# Mutational analysis of a nanobody against a Spirochaetota nucleotidyltransferase domain protein

The target is a polymerase beta nucleotidyltransferase domain-containing protein from unclassified Spirochaetota.

Target sequence: MDKILIDISKIIQRILSNNKVPLNKIILFGSRAKGTNFYNSDFDLLLMIEIKLNRTQKAVLAKKIRNELADLYLKNRITSGTDIIIRTPAEAEEFRSLAFSVTAQALKEGKVIWPLK

Starting nanobody, numbered sequentially along the chain: QVQLVETGGGLVQAGGSLRLSCAASGNIFSNYNVGWFRQAPGKQRELVAAIMANGSTIYADSVKGRFTISRDNTKGSVYLQMNSLKPEDTAVYYCAAEYLGDDDDGGPYWGRGTQVTVSS

Modelled complex:
Amino acid sequence: MDKILIDISKIIQRILSNNKVPLNKIILFGSRAKGTNFYNSDFDLLLMIEIKLNRTQKAVLAKKIRNELADLYLKNRITSGTDIIIRTPAEAEEFRSLAFSVTAQALKEGKVIWPLK
Amino acid sequence: QVQLVETGGGLVQAGGSLRLSCAASGNIFSNYNVGWFRQAPGKQRELVAAIMANGSTIYADSVKGRFTISRDNTKGSVYLQMNSLKPEDTAVYYCAAEYLGDDDDGGPYWGRGTQVTVSS
């Protein structure tokens, strides 16, 4: 697996652990998961978490993650952005019937970058 | 919580036109993927058209060239213009949405549906 994805995964795991949010898995989706990306394409991430968070809690976590990933990207001369979706498994399942859903596409076509098999 | 309301359904003769409207409580559609599904009696619900937050559109093959989906961000509404209607377009039409932000539940949100009936 690409080293940048390993480093992204480690940062996310640490942030969620520090905030006592149990992480189920991290799914990469979009062009990078399909192999159709440009070098500066965004990292599209679905974070599957084991507890339900409210709007404020999700916003705080997403901001912390983006800030630390921005530092990682700068150190690696990466100009990409990061898109983050945060769902429990139950929440994510509700999107499967919505054919245009980004969450549904991530579940169907995404690559699990953590945990590794 | 977002509630979706469909309007514009009704009875129309074949070859006619209808325009469906989908509005959200709170006028917040700019960061949403929004689409229309339809379900005829005894059939599975199928995607008709969708407009993504970035402006790209998706159409079912059966409606391409006849239906147009559009978004008016100033009114917070999504429209489905249905031209050259056929009896096989008869169905209940549902609006559905997914919020793309990482700071809420994100949906899915569904309307209650509006009936479209196309008579020969």

Every structure and binding outcome described here is a computational prediction, not a measurement.

## 1. Binder position 104

Mutating aspartate 104 to tryptophan in CDR3 is predicted to be damaging relative to the starting design, which serves as the reference. The aspartate grazes target Arg55 and Lys58, and the tryptophan only grazes Arg55 and Arg87. Binder Asp105 gains packing on target Arg55, while binder Asp102 loses it on target Ala62. An acid probably suits these basic surroundings better than a bulky ring.

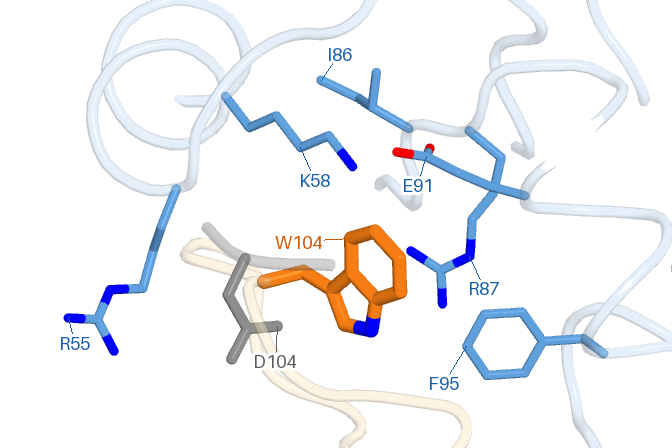
Aspartate 104 (gray) to tryptophan (orange), with target residues in blue, including Arg55, Lys58 and Arg87. Only one of the repeated predictions is pictured each time, with dashes for its possible hydrogen bonds; only those that persist from model to model count as bonds in the text.

## 2. Binder position 103

Changing aspartate 103 to glycine in CDR3 leaves computed binding about level, and the reference stands. Either residue makes only marginal contact with target Arg55 and Ala59, so this side chain appears dispensable. Binder Asp102 again loses its packing on target Ala62, here without evident cost.

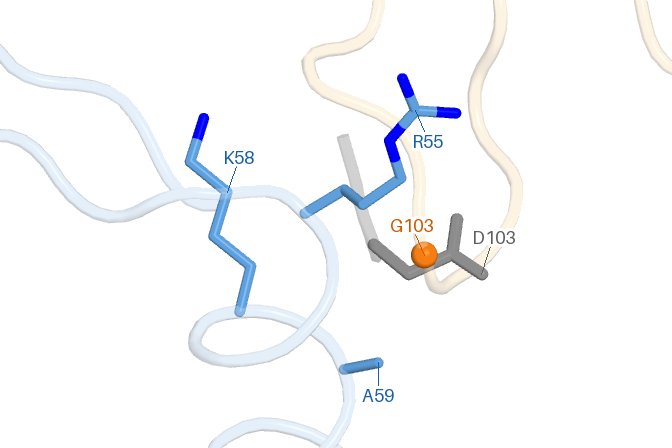
Aspartate 103 to glycine, with target Arg55, Lys58 and Ala59.

## 3. Binder positions 97, 102 and 105

This step combines alanine 97 to tyrosine, aspartate 102 to leucine and aspartate 105 to valine in CDR3, and scores far below the reference. No reliable binding pose emerges. In the reference, binder Asp102 forms a salt bridge with target Arg66, and the Asp105 backbone hydrogen-bonds to target Arg87. Lost charge may contribute, as may crowding where binder Ala97 borders target Leu98 and Phe100.

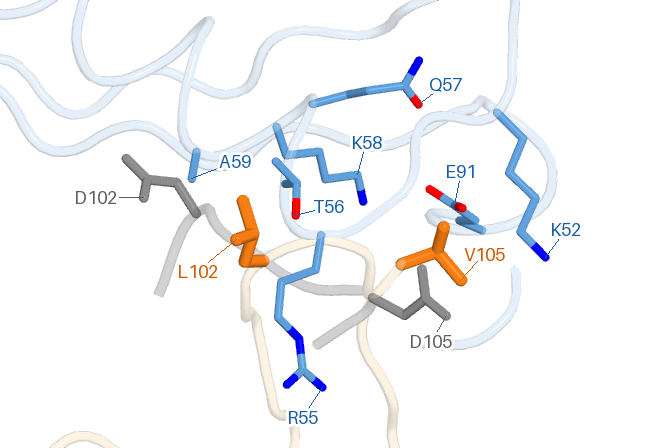
Aspartate 105 to valine and aspartate 102 to leucine, overlaid on the reference pose, with target residues including Arg55, Lys58 and Ala59.

## 4. Binder position 34

The CDR1 mutation valine 34 to isoleucine is predicted to be tolerated, with no gain to displace the reference. Both side chains lie at the fringe of target Phe100, and the extra carbon adds no contact.

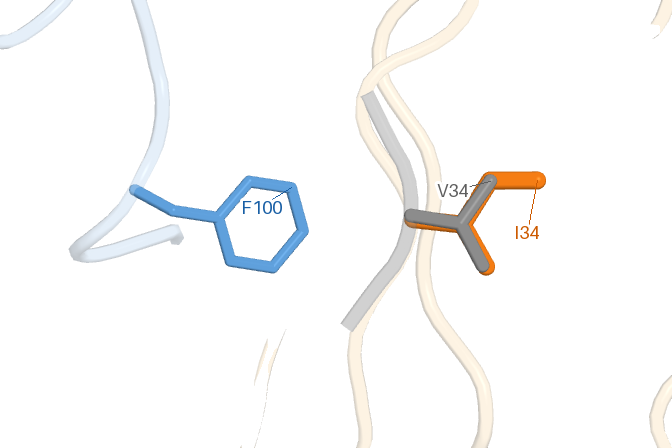
Valine 34 to isoleucine, with target Phe100.

## 5. Binder position 100

A variant with leucine 100 to isoleucine in CDR3 scores level with the reference, which is retained. Leucine packs against target Val102, whereas isoleucine hardly reaches it, and binder Leu47 loses its packing on target Phe100. Meanwhile binder Asp103 and Asp105 settle against target Arg55, the former through a salt bridge. These gains and losses may cancel.

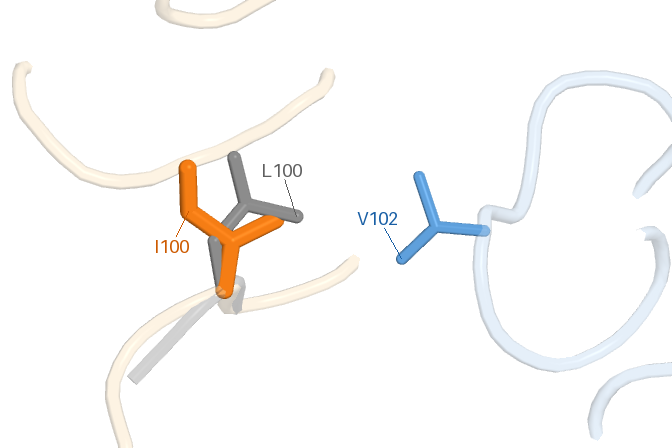
Leucine 100 to isoleucine, with target Val102.

## 6. Binder position 58

Computed binding is essentially unchanged by isoleucine 58 to leucine in CDR2, so the mutation is not kept. Each isomer merely brushes target Phe100, which may explain why branching matters little here.

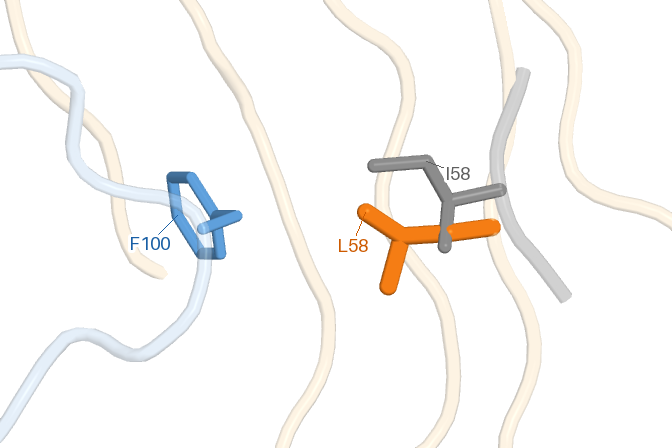
Isoleucine 58 to leucine, with target Phe100.

## 7. Binder positions 50, 102 and 105

With alanine 50 to tyrosine in CDR2, plus aspartate 102 to tryptophan and aspartate 105 to serine in CDR3, the modelled interaction gets much weaker. The variant cannot be placed with confidence and is discarded. Binder Ala50 packs directly against target Phe100, where tyrosine may not fit, and tryptophan cannot replace the salt bridge to target Arg66. The individual effects are unresolved.

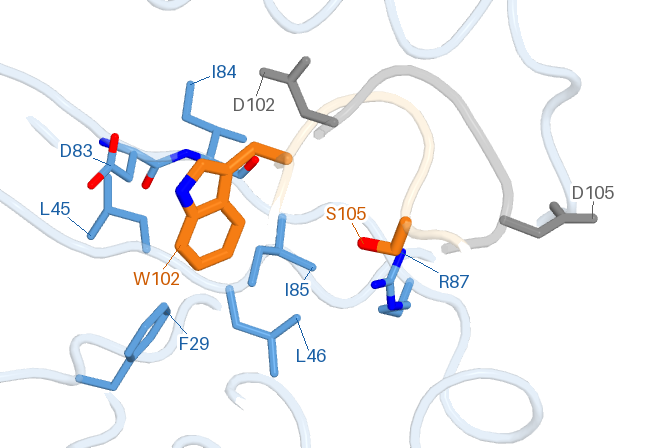
Aspartate 102 to tryptophan and aspartate 105 to serine, overlaid on the reference pose, with target residues including Ile84, Ile85 and Arg87.

## 8. Binder positions 104, 106 and 108

The CDR3 combination of aspartate 104 to glycine, glycine 106 to phenylalanine and proline 108 to alanine greatly underperforms the reference in silico. Its pose is uncertain. In the reference, binder Pro108 rests on Glu94 and Phe95 of a target helix, and binder Gly106 skirts target Arg87 and Phe95. Moving a glycine and removing a proline could reshape the loop, which also loses a charge.

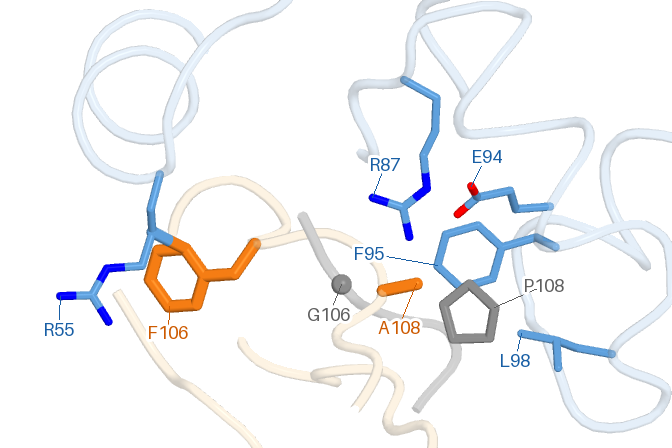
Proline 108 to alanine and glycine 106 to phenylalanine, with target residues including Arg87, Glu94 and Phe95.

## 9. Binder position 35

On mutation of glycine 35 to isoleucine in CDR1, computed binding goes down sharply, and glycine is retained. No dependable complex is predicted. The glycine only grazes target Phe100, but nearby binder residues pack around that ring. A branched side chain plausibly takes space the ring needs, or disturbs the nanobody's own packing.

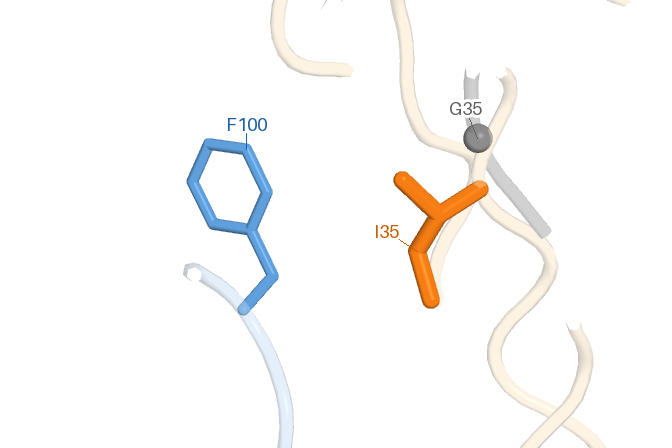
Glycine 35 to isoleucine, with target Phe100.

## 10. Binder position 34

Mutating valine 34 to glutamate makes no clear difference in silico, and the reference is unchanged. Glutamate, like valine, has only glancing contact with target Phe100. Tolerance of this charge suggests that the side chain points away from the ring.

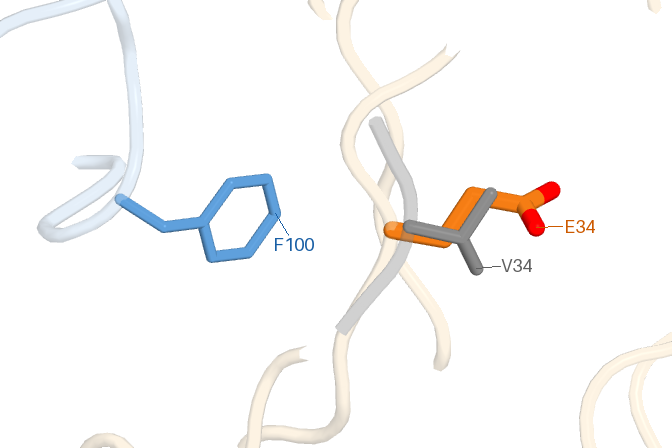
Valine 34 to glutamate, with target Phe100.

## 11. Binder positions 52, 103 and 106

Together, methionine 52 to phenylalanine in CDR2 and the CDR3 mutations aspartate 103 to serine and glycine 106 to proline are predicted to be severely damaging. The variant has no trustworthy pose and is dropped. Binder Met52 normally packs on target Phe100, where a rigid ring may fit poorly, and proline could restrict CDR3. Step 2 makes loss of Asp103 a less likely cause, although no mutation is isolated.

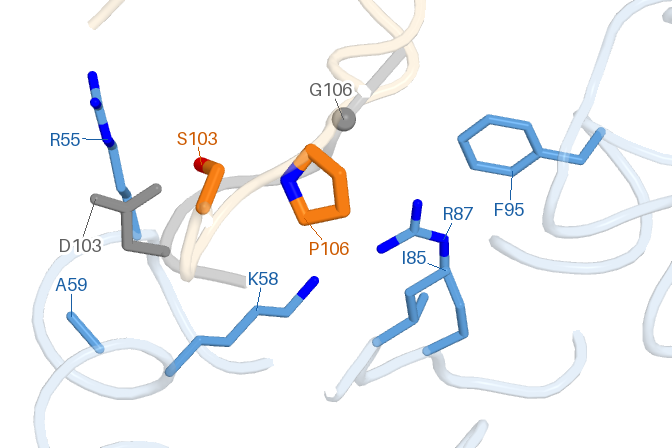
Glycine 106 to proline and aspartate 103 to serine, with target residues including Arg55, Lys58, Arg87 and Phe95.

## 12. Binder position 99

Changing tyrosine 99 to serine in CDR3 is predicted to be advantageous, and this variant becomes the reference. Tyrosine scarcely contacts target Arg87, whereas serine hydrogen-bonds to it through the binder backbone. Since the serine hydroxyl does not make this bond, the benefit may come from a smaller side chain letting the loop settle against the target strand.

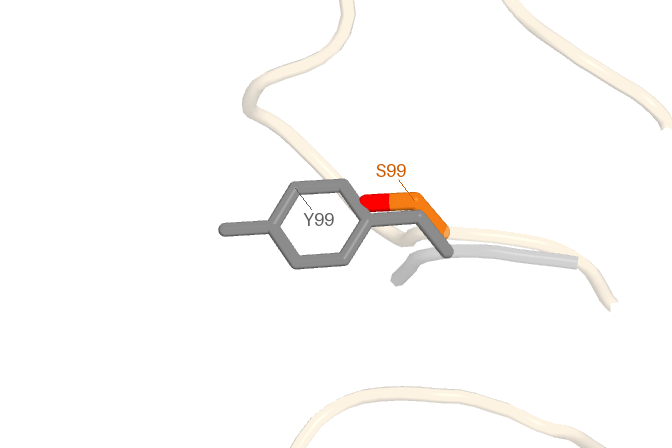
Tyrosine 99 to serine, with no target residue near enough to be drawn.

## 13. Binder position 52

The CDR2 mutation methionine 52 to leucine scores below the new reference and is not adopted. Methionine packs against target Phe100, but leucine keeps only a faint contact, and the backbone bond from binder Ser99 to target Arg87 disappears. The longer, more flexible methionine seems better able to reach the ring.

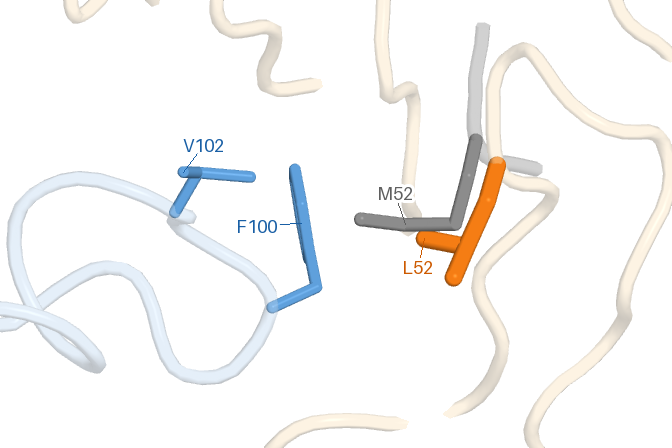
Methionine 52 to leucine, with target Phe100 and Val102.

## 14. Binder positions 33, 104 and 108

When asparagine 33 to arginine in CDR1 accompanies aspartate 104 to serine and proline 108 to alanine in CDR3, computed binding goes down steeply. No convincing pose is found, and the reference stays. In that reference, binder Asn33 packs on target Phe100, Asp104 on target Arg55, and Pro108 on target Glu94 and Phe95. Disrupting any of these could matter, as could a more positive binder facing a basic surface.

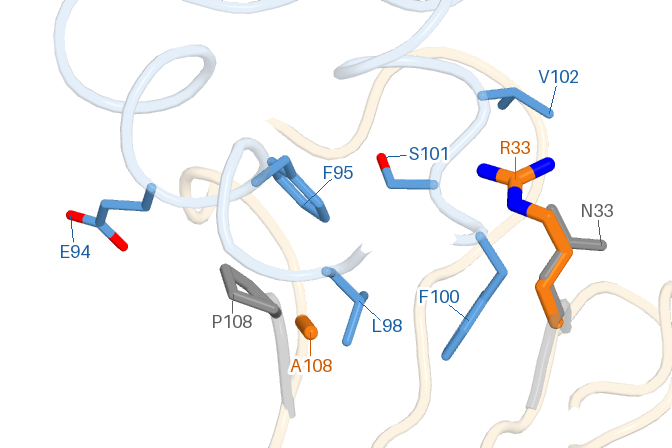
Asparagine 33 to arginine and proline 108 to alanine, overlaid on the reference pose, with target residues including Glu94, Phe95 and Phe100.

## 15. Binder position 34

With valine 34 to lysine, the design underperforms in silico and is set aside. Both residues only skim target Phe100, so the contacts do not explain the result. Because isoleucine and glutamate are tolerated in the earlier reference, lysine's positive charge or length may be responsible.

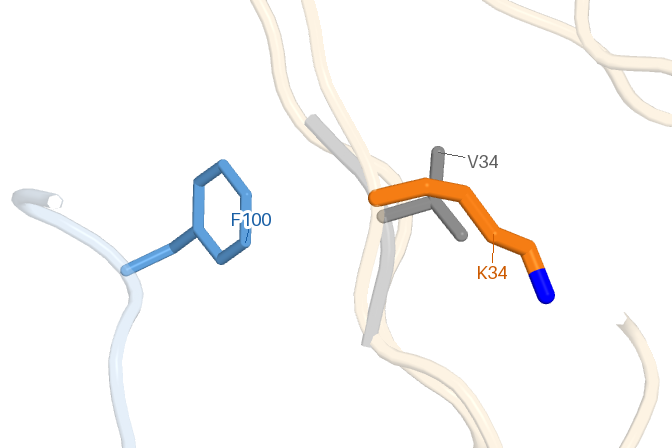
Valine 34 to lysine, with target Phe100.

## 16. Binder positions 97, 98 and 101

A CDR3 variant carrying alanine 97 to phenylalanine, glutamate 98 to leucine and glycine 101 to isoleucine scores far below the reference. Its placement is unresolved. Binder Glu98 hydrogen-bonds to target Ser101 and Thr103 and to the backbone of Val102 and Thr103, a network that a leucine side chain cannot make. Bulk at position 97, beside target Leu98 and Phe100, or lost flexibility at position 101, which has no steady target contact, may also contribute.

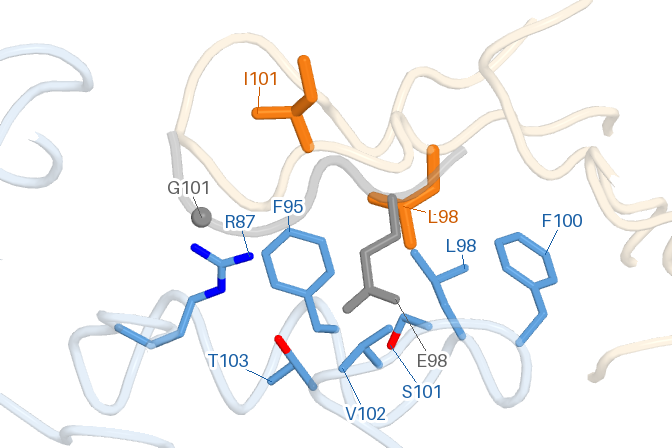
Glutamate 98 to leucine and glycine 101 to isoleucine, with target residues including Phe95, Ser101, Val102 and Thr103.

## 17. Binder positions 34, 100 and 103

With valine 34 to isoleucine in CDR1, plus leucine 100 to phenylalanine and aspartate 103 to glycine in CDR3, the modelled interaction gets much stronger. All three mutations enter the reference.

Where leucine packs only on target Val102, the binder's new Phe100 also reaches target Ile85. Binder Ile34 remains marginal to target Phe100, and binder Gly103 lightly touches target Arg55, Lys58 and Ala59. Elsewhere, binder Asn33 gains a hydrogen bond to the backbone of target Phe100, Asp104 a salt bridge with target Arg55, and the Asp105 backbone a hydrogen bond to target Lys58.

The larger ring plausibly fills a hydrophobic patch while glycine lets the loop adjust. Ile34 and Gly103 are individually neutral in the starting design, which points toward the phenylalanine, but it is not tested alone and the mutations may cooperate.

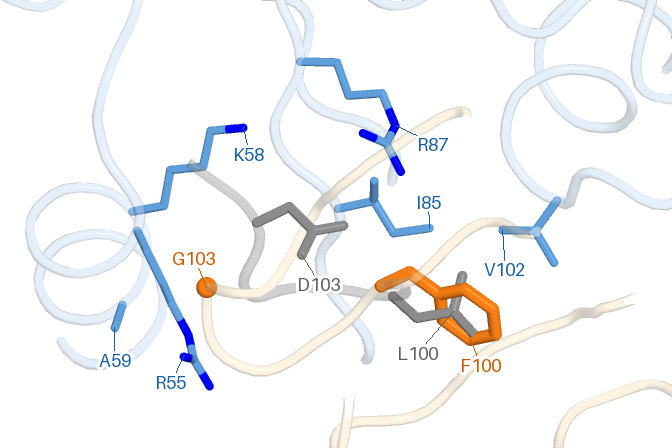
Leucine 100 to phenylalanine and aspartate 103 to glycine, with target residues including Arg55, Lys58, Ile85 and Val102.

## 18. Binder position 104

Mutating aspartate 104 to serine is predicted to be strongly damaging, and the reference holds. Aspartate packs against target Arg55 and forms a salt bridge with it, while serine barely reaches it. Binder Asn33 loses its bond to the target Phe100 backbone, and binder Asp105 loses both its bond to target Lys58 and its packing on Ile85. New packing of binder Glu98 on target Val102 does not compensate. Consistent with step 1, the acid appears to anchor the loop.

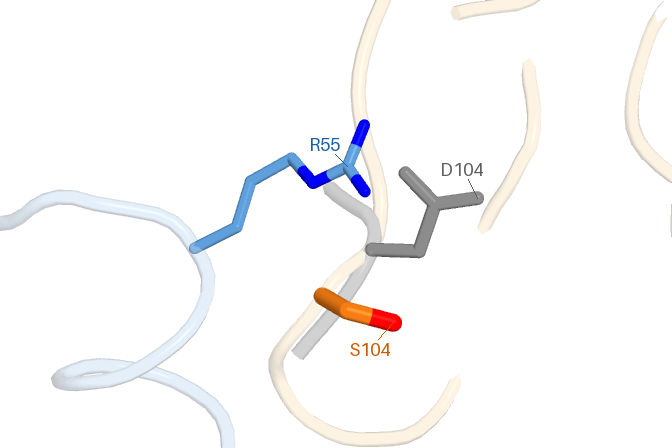
Aspartate 104 to serine, with target Arg55.

## Final design and target preferences

The best design comes from step 17 and scores far above the start, with a confidently predicted interface. It carries valine 34 to isoleucine, tyrosine 99 to serine, leucine 100 to phenylalanine and aspartate 103 to glycine.

Final sequence: QVQLVETGGGLVQAGGSLRLSCAASGNIFSNYNIGWFRQAPGKQRELVAAIMANGSTIYADSVKGRFTISRDNTKGSVYLQMNSLKPEDTAVYYCAAESFGDGDDGGPYWGRGTQVTVSS

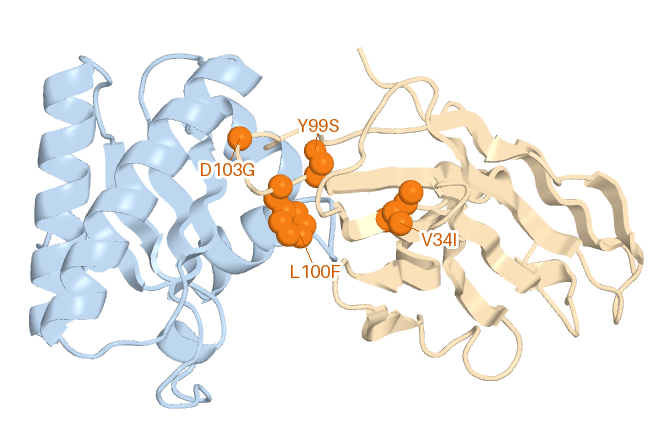
The final complex, with the target pale blue, the binder pale orange and side chains that differ from the start as orange spheres.

The predictions favor a close-fitting, mostly hydrophobic pocket around target Phe100, lined by binder Asn33, Phe37, Leu47, Ala50 and Met52, with framework Phe37 and Trp110 covering target Leu98. Methionine is preferred to leucine at binder position 52, and glycine strongly to isoleucine at 35.

In CDR3, the favored design offers acids to the target's basic residues: binder Asp104 pairs with Arg55, Asp102 with Arg66, and Glu98 with Arg87, while Glu98 also hydrogen-bonds to target residues 101 to 103. Of these acids, only Asp104 is tested by single mutations. A small serine at 99, an aromatic ring at 100 spanning target Ile85 and Val102, and proline at 108 against target Glu94 and Phe95 complete the pattern, along with backbone bonds from binder Asp105 to target Lys58 and Arg87.

The predictions disfavor removing the acid at binder position 104, adding bulk at 35, placing lysine at 34, and combinations that replace salt-bridging acids, pocket residues or Pro108. Peripheral positions allow more freedom, accepting isoleucine or glutamate at 34, leucine at 58 and glycine at 103.